User: The target is a Kelch repeat protein from Rodentolepis nana, possibly a single domain of it.

Target sequence: MWWEGLPDMSTGRFGSAAINIPELGVLVLGGQGVDAEELNTVELFQISAENSVWCSFTPMLKTIYRPVVDFFQGCVYVVGSQFSHPQTAEFLSITNGRQGQWTLISKSLSTRRYLSSMLAFSDHLYIVAEGGNVYELETSHEENVSAITSHSILN

Starting minibinder: MKISREEAKEVVKKAKEFLKKRGIESDITVEELIKGAEELAKENPYMSPGQLLEKAYLKYILEKLLS

This is the structural model for those sequences.
Amino acid sequence: MWWEGLPDMSTGRFGSAAINIPELGVLVLGGQGVDAEELNTVELFQISAENSVWCSFTPMLKTIYRPVVDFFQGCVYVVGSQFSHPQTAEFLSITNGRQGQWTLISKSLSTRRYLSSMLAFSDHLYIVAEGGNVYELETSHEENVSAITSHSILN
Amino acid sequence: MKISREEAKEVVKKAKEFLKKRGIESDITVEELIKGAEELAKENPYMSPGQLLEKAYLKYILEKLLS
Repeated sequence: MWWEGLPDMSTGRFGSAAINIPELGVLVLGGQGVDAEELNTVELFQISAENSVWCSFTPMLKTIYRPVVDFFQGCVYVVGSQFSHPQTAEFLSITNGRQGQWTLISKSLSTRRYLSSMLAFSDHLYIVAEGGNVYELETSHEENVSAITSHSILN
Repeated sequence: MKISREEAKEVVKKAKEFLKKRGIESDITVEELIKGAEELAKENPYMSPGQLLEKAYLKYILEKLLS
């Protein structure tokens, strides 16, 4: 669980991730609820000149605990798993706003470790796992098909 | 938002070990890693301090290996 500097969120969760999306607000994604239920839900915090409010956002296709997230080339990328399941990855194009849909990426990372962070670097998307190994996520420009294939690129 | 100096020390140690195994000497300091994480926080307000430190680690490693 984490949040700092945000107003009270409508749902309690821990092991979630947060990301600021320019011109949209802050998304808080996944994690576990207070009854240990796994979450695929996403909450959006919007700040306007006169109001700040939490609201529900388009839920992910899979539940994800301790996800890593980044905003890259107009899309939100989310990667992670539940403790005993393979890593899953999803992305959402923000261009359509709340009318977009998450797209599940069928390939998983080659690690079973929890993921620690994600970074867009030199037009590529990288992930670090606990233990320090780094993976590159290959992303497609083709909107009809997207596959993330990853393997450790740094020994 | 408070970046833990103790956690930053562990991340610096990890970065130096990672690079040393690959033949790269690193002189990164705890202060430099914290500064890197603080810069990333400007673009990622509400990201946890731990994730910011790991993101700074990843950026630093990639800069050394791919630049």

Model: All structures and binding outcomes here are computed predictions, and none has been measured.

User: Binder Gln51, in helix 3, hydrogen-bonds through its backbone to target Ser117, and binder Tyr57 rests on target Val128 and Gly132. Does Q51G+Y57F leave affinity intact?

Model: No, predicted affinity drops. Neither new residue holds a steady contact, and the binder shifts, bringing its Glu43 near target Asp70. That pairing of like charges may contribute to the loss. The starting design remains the parent.

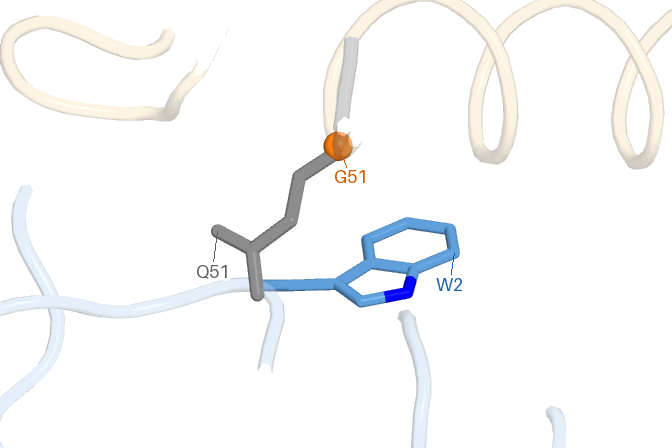
Q51G near target Trp2, with the old binder overlaid on the new pose, the old side chain gray, the new residue orange and the target blue. In every panel, a dashed line is a polar contact in that particular model; the text follows the consensus of the predictions, so the two can differ.

User: Binder Lys55 forms a salt bridge with target Asp70 and contacts target Met118 and Leu119. Binder Leu62 and Glu63 meet target Phe121, and Leu62 also target Tyr126. Is K55F+L62T+E63F positive, negative or null for affinity?

Model: Strongly negative, most likely. No reliable binding pose emerges. Losing the salt bridge and shortening a hydrophobic side chain could both hurt.

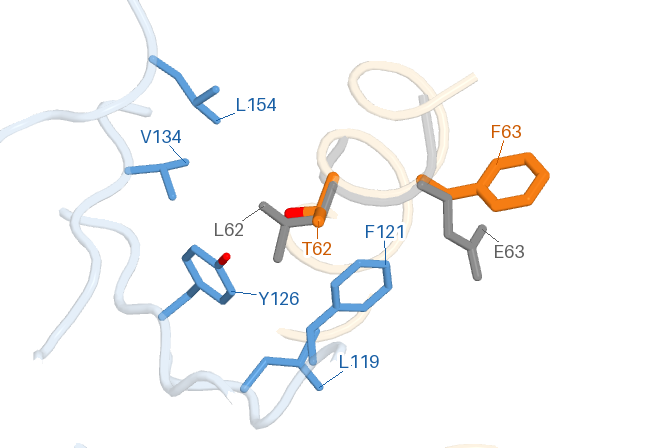
L62T+E63F overlaid on the parent's pose, near target Phe121 and Tyr126.

User: Binder Arg22 hydrogen-bonds to target Asn155, binder loop residue Tyr46 lies against target Trp2, Leu6 and Val26, and binder Ser67 grazes target Phe121. Which way does R22N+Y46T+S67Y shift affinity?

Model: Downward; predicted affinity falls sharply, and the binder's placement becomes uncertain. Threonine probably cannot cover the hydrophobic patch as the tyrosine ring does, though the other swaps may share the blame.

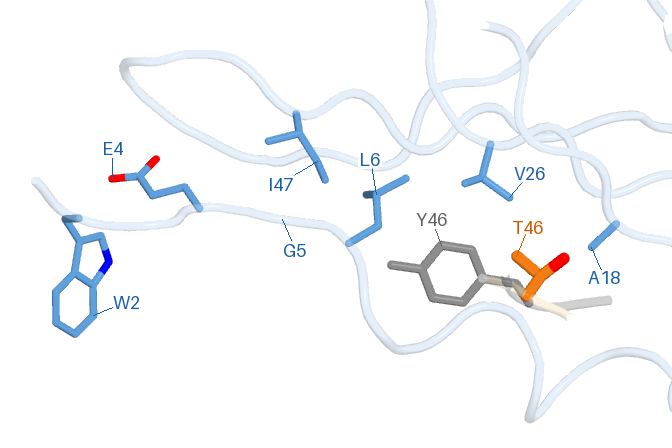
Y46T among target Trp2, Leu6 and Val26.

User: Binder loop residue Met47 has no lasting contact, while binder Leu62 sits against target Phe121 and Tyr126. Is M47L+L62M an upgrade or a downgrade?

Model: A large predicted downgrade. Both swaps keep hydrophobic character, yet no trustworthy pose results, so there are no contacts to explain the loss.

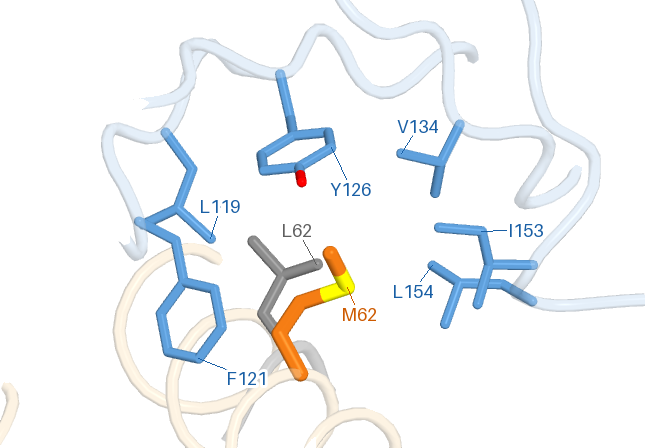
L62M beside target Phe121 and Tyr126.

User: Binder Glu54 touches target Ser116, binder Lys55 pairs with target Asp70, and binder Leu62 meets those same aromatic rings. Does E54L+K55A+L62Y leave affinity intact?

Model: No, predicted affinity drops steeply, with no dependable pose. Alanine cannot reach as far as lysine, and tyrosine may crowd the target's rings, but this design cannot separate those effects.

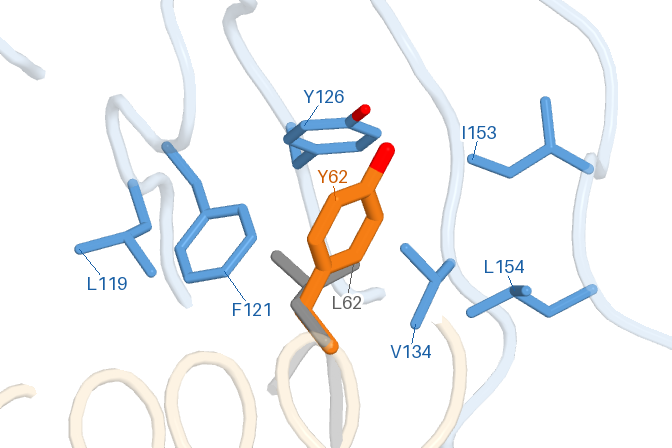
L62Y overlaid on the parent's pose, near target Phe121 and Tyr126.

User: Binder loop residues Asn44 and Met47 make no steady contact, and binder Gln51 has its backbone bond to target Ser117. Rate N44Y+M47A+Q51G as positive, negative or null.

Model: Positive, by prediction, and this design becomes the parent. Binder Tyr44 hydrogen-bonds to target Asp70 and leans on target Leu119, while binder Lys55 loses its salt bridge and its Leu119 contact. Binder Ala47 stays clear, and Gly51 only brushes target Ser117. Tyrosine plausibly suits this mixed surface, offering a hydroxyl to the carboxylate and a ring to the leucine, although the swaps are not tested separately here.

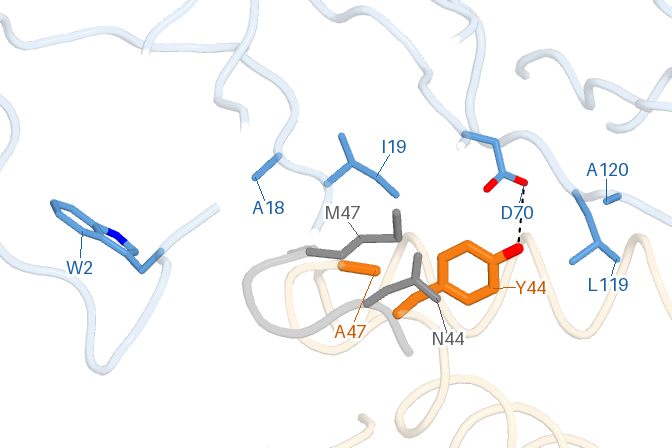
N44Y+M47A with target Trp2, Ile19, Asp70 and Leu119.

User: Binder Tyr57 covers target Val128 and hydrogen-bonds to the backbone of target Gly132. Binder Lys59 and Glu63 touch target Leu119 and Phe121, respectively. Predict the direction for Y57V+K59I+E63V.

Model: Downward; affinity is expected to fall a long way, and the pose is unresolved. Valine lacks tyrosine's reach and hydroxyl, and these beta-branched replacements may also destabilize helix 3.

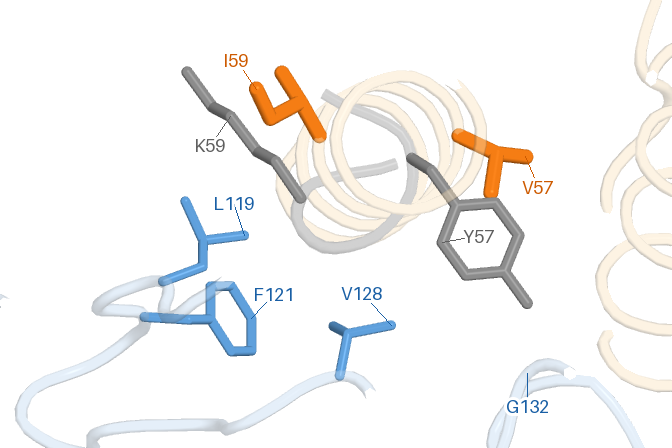
Y57V+K59I with target Leu119, Phe121, Val128 and Gly132.

User: Binder Leu40, in helix 2, grazes target Leu119, and binder Tyr44 engages target Asp70 and Leu119. Is L40N+Y44R an upgrade or a downgrade?

Model: A predicted downgrade. Arg44 forms a salt bridge with target Asp70, touches target Ile19 and hydrogen-bonds to the backbone of target Val69, but neither new residue holds Leu119. The pose shifts, again putting binder Glu43 near Asp70. Lost packing and charge repulsion may outweigh the new bridge.

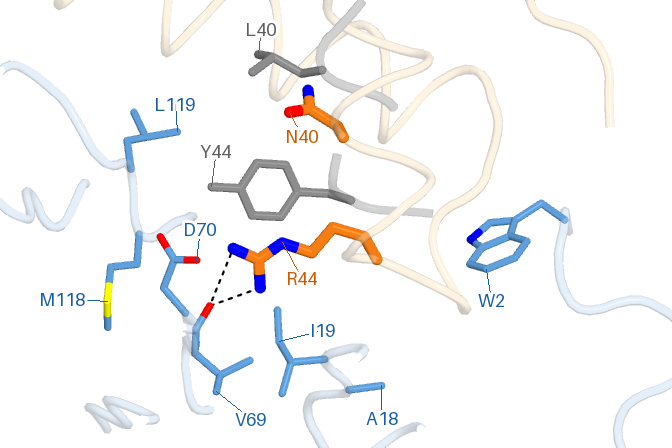
L40N+Y44R with target Ile19, Val69, Asp70 and Leu119.

User: Binder Arg22, in helix 1, now touches target Leu154, and binder Tyr57 still engages target Val128 and Gly132. Does R22K+Y57W leave affinity intact?

Model: No, modelled affinity drops. Lys22 keeps the contact, and Trp57 adds target Val134 but loses the hydrogen bond to Gly132. Binder Leu58 also parts from target Met118 and Ile127, suggesting that the larger ring disturbs its neighbour's fit.

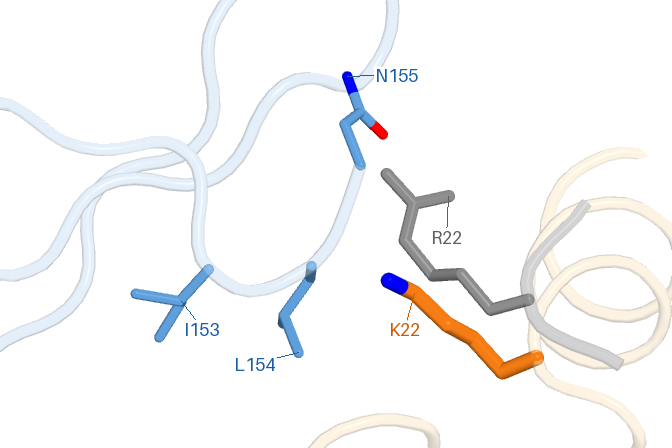
R22K near target Ile153, Leu154 and Asn155.

User: Binder Lys55 hydrogen-bonds to the backbone of target Met118, and binder Glu63 lies against target Phe121. Is K55A+E63Y positive, negative or null?

Model: Strongly negative in the prediction, with no credible pose. The parent already lacks the Lys55 salt bridge, so the cause may be the lost backbone bond, the added bulk at position 63, or both.

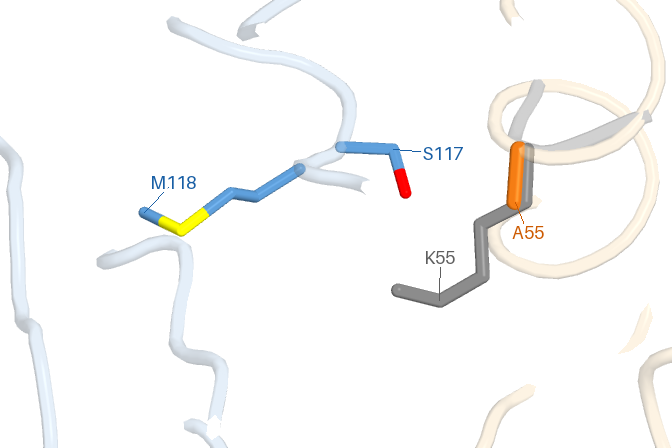
K55A overlaid on the parent's pose, beside target Ser117 and Met118.

User: Binder Gly36, in helix 2, has no regular target contact, and binder Leu66 rests on target Tyr126. Which way does G36I+L66N shift affinity?

Model: Upward; predicted affinity rises, making this the parent. Ile36 stays off the target, Asn66 only skims target Phe121, and binder Lys55 regains target Leu119. These contacts hardly explain the gain. Replacing a flexible glycine might steady helix 2, but neither swap is isolated.

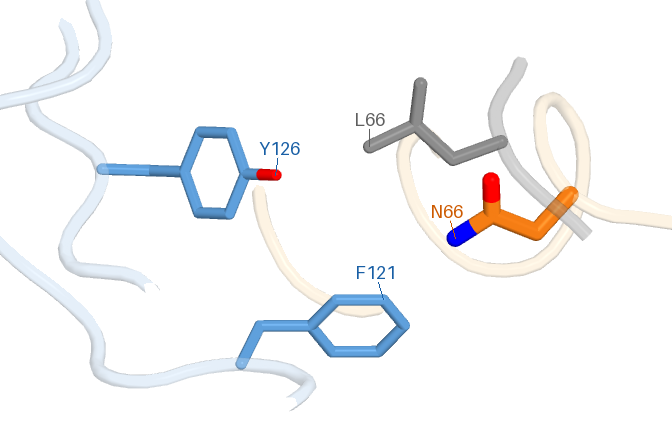
L66N near target Phe121 and Tyr126.

User: Binder Tyr44 now meets target Ile19, Asp70 and Leu119, and binder Lys55 meets target Met118 and Leu119. Is Y44L+K55V an upgrade or a downgrade?

Model: A large computed downgrade, and the binder cannot be placed reliably. Neither new side chain can form a hydrogen bond, which suggests that hydrophobic contact alone is insufficient here.

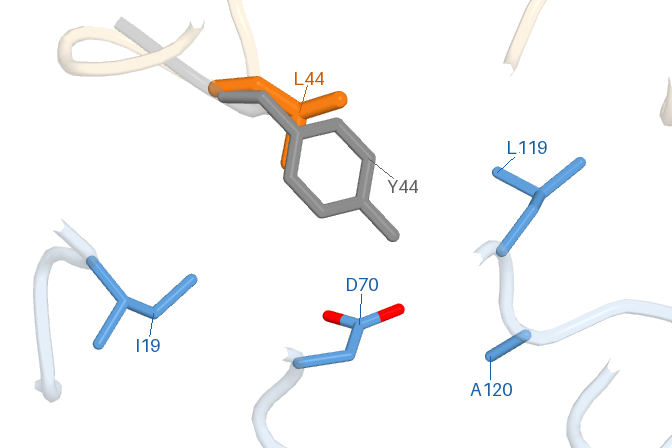
Y44L overlaid on the parent's pose, near target Ile19, Asp70 and Leu119.

User: Y44N alone restores the binder's original asparagine, replacing the tyrosine beside target Ile19, Asp70 and Leu119. Does it leave affinity intact?

Model: No, predicted affinity drops sharply. Asn44 makes no lasting contact, and binder Lys55 loses target Leu119. This isolates the value of Tyr44 in this parent: asparagine can form hydrogen bonds too, but appears too short to reach Asp70 and has no ring to pack with.

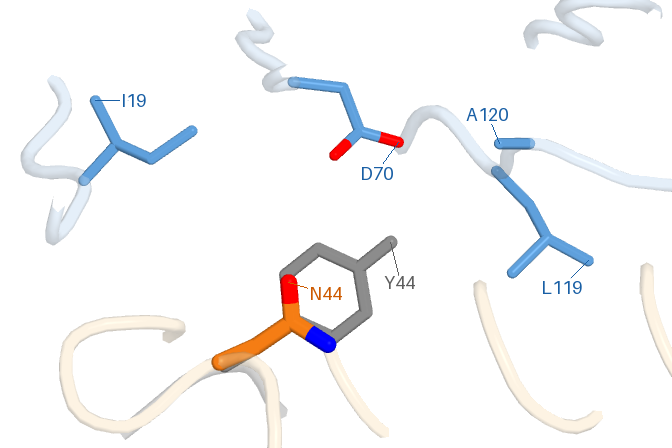
Y44N with target Ile19, Asp70 and Leu119.

User: Binder Leu62 nestles against target Phe121 and Tyr126. Rate L62E as positive, negative or null.

Model: Strongly negative, by prediction, and no convincing pose remains. Burying a carboxylate against aromatic rings probably strips away its water without supplying a charged partner.

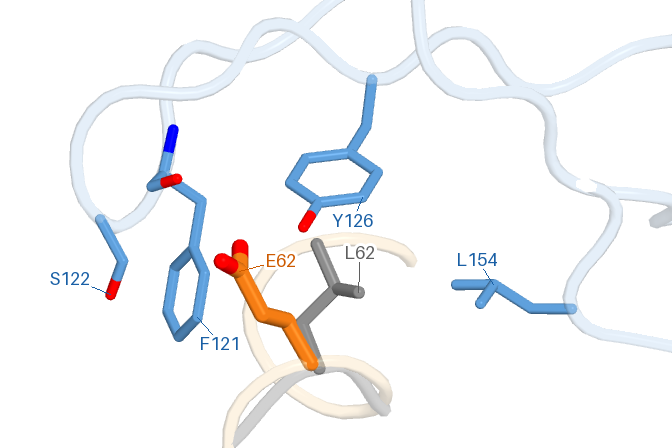
L62E overlaid on the parent's pose, near target Phe121, Ser122 and Tyr126.

User: Binder Arg22 hydrogen-bonds to the backbone of target Leu154 and touches target Asn155. Binder Ala47 grazes target Trp2, and binder Leu62 has its aromatic partners. Predict the direction for R22Y+A47M+L62M.

Model: Downward; computed affinity drops. Tyr22 touches Leu154 without the hydrogen bond, Met47 brushes target Trp3, and Met62 keeps target Phe121 and Tyr126. Binder Lys55 regains its salt bridge, but binder Tyr44 loses target Leu119 and binder Gly51 its bond to target Ser117. Methionine apparently can fit at 62, so the cost may lie in these scattered losses.

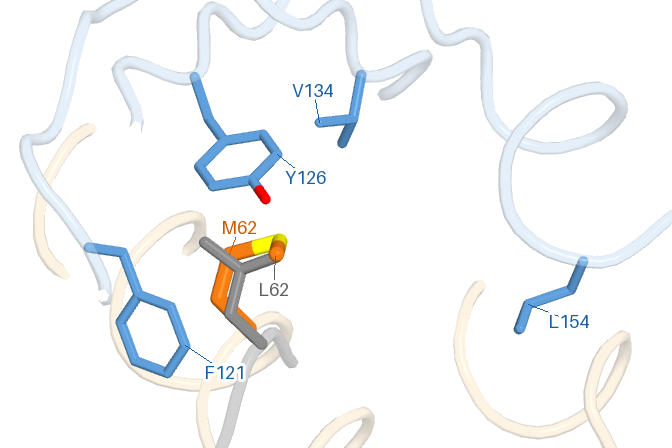
L62M with target Phe121, Tyr126, Val134 and Leu154.

User: Binder Leu62 and Glu63 share target Phe121, with Leu62 also on target Tyr126. Is L62F+E63D an upgrade or a downgrade?

Model: A large predicted downgrade, with the pose left in doubt. Phenylalanine may be too bulky for leucine's place, while aspartate is shorter than glutamate and less suited to a helix. Either could be responsible.

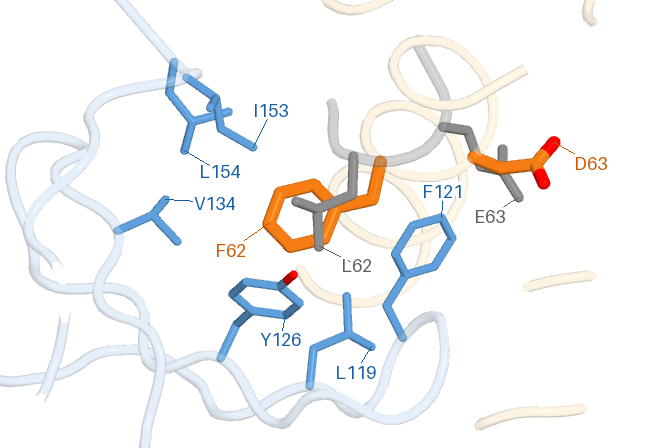
L62F+E63D near target Leu119, Phe121 and Tyr126.

User: Binder Glu54, in helix 3, lies against target Ser116. Does E54H leave affinity intact?

Model: Predicted affinity actually increases, and this design becomes the parent. His54 keeps Ser116 and also reaches target Val128. Its polar ring probably suits a site between a hydroxyl and a hydrophobic side chain better than a charged carboxylate does.

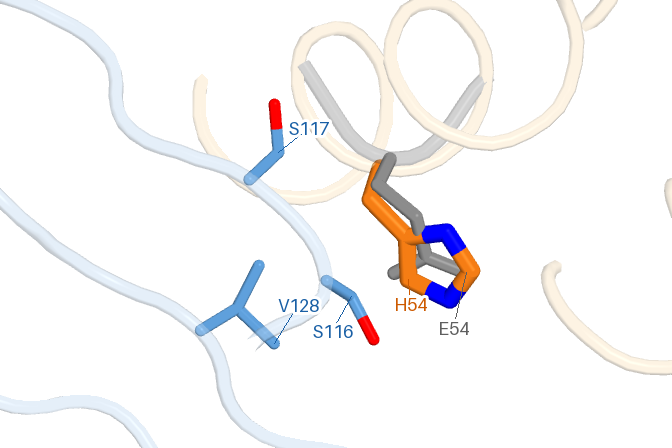
E54H with target Ser116, Ser117 and Val128.

User: Binder Lys14, in helix 1, only skims target Gly131 and Gly132. Is K14M positive, negative or null?

Model: Null, most likely. Met14 settles against both glycines, but predicted affinity is about the same, perhaps because they offer little surface to bury. The parent keeps Lys14.

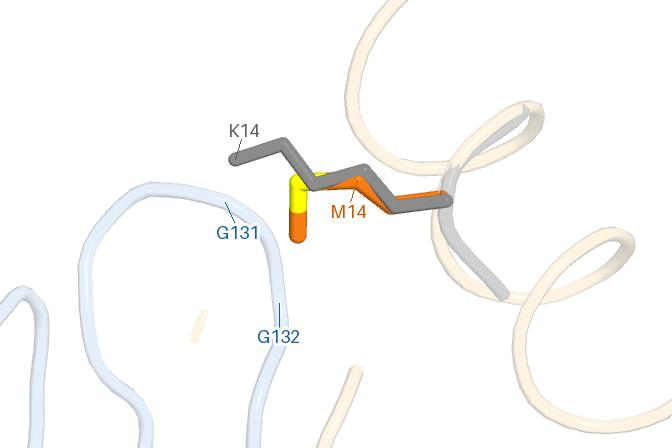
K14M beside target Gly131 and Gly132.

User: Which design comes out best overall?

Model: The one carrying G36I+N44Y+M47A+Q51G+E54H+L66N. It is predicted to bind far better than the start, with a confidently modelled interface.

Final sequence: MKISREEAKEVVKKAKEFLKKRGIESDITVEELIKIAEELAKEYPYASPGGLLHKAYLKYILEKLNS

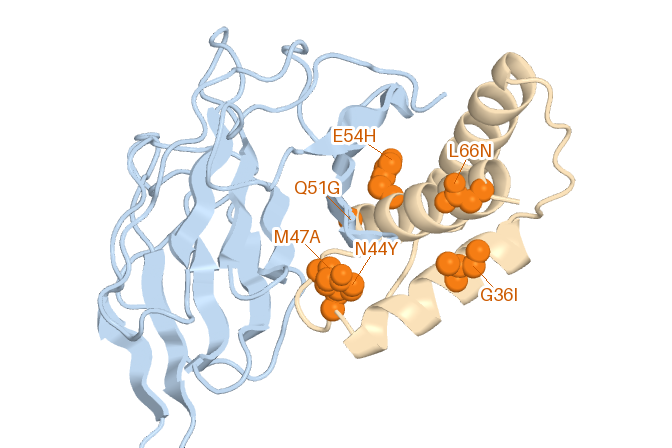
The final complex, with the target pale blue, the binder pale orange and the side chains that differ from the start as orange spheres.

User: What does this target want from a binder?

Model: The predictions favor aromatic residues in the binder's loop. Tyr44 has the clearest support, with its hydroxyl on target Asp70 and its ring on target Leu119. Binder Tyr46 covers target Trp3, Leu6, Ala18, Asn20 and Val26, though it is never swapped alone.

Along binder helix 3, single swaps favor histidine over glutamate at 54, by target Ser116 and Val128, and leucine over glutamate at 62, by target Phe121 and Tyr126. Combined swaps suggest keeping binder Lys55 and Tyr57, which hydrogen-bond to the target backbone at Met118 and Gly132, and binder Glu63 against target Phe121. Binder Phe18, Leu58 and Leu65 add hydrophobic packing but are never varied.

The predictions argue against shortening Tyr44 to asparagine or putting a negative charge at 62. More tentatively, they disfavor aromatic bulk at 62 and trading the hydrogen-bonding side chains at 44, 55 and 57 for purely hydrophobic ones.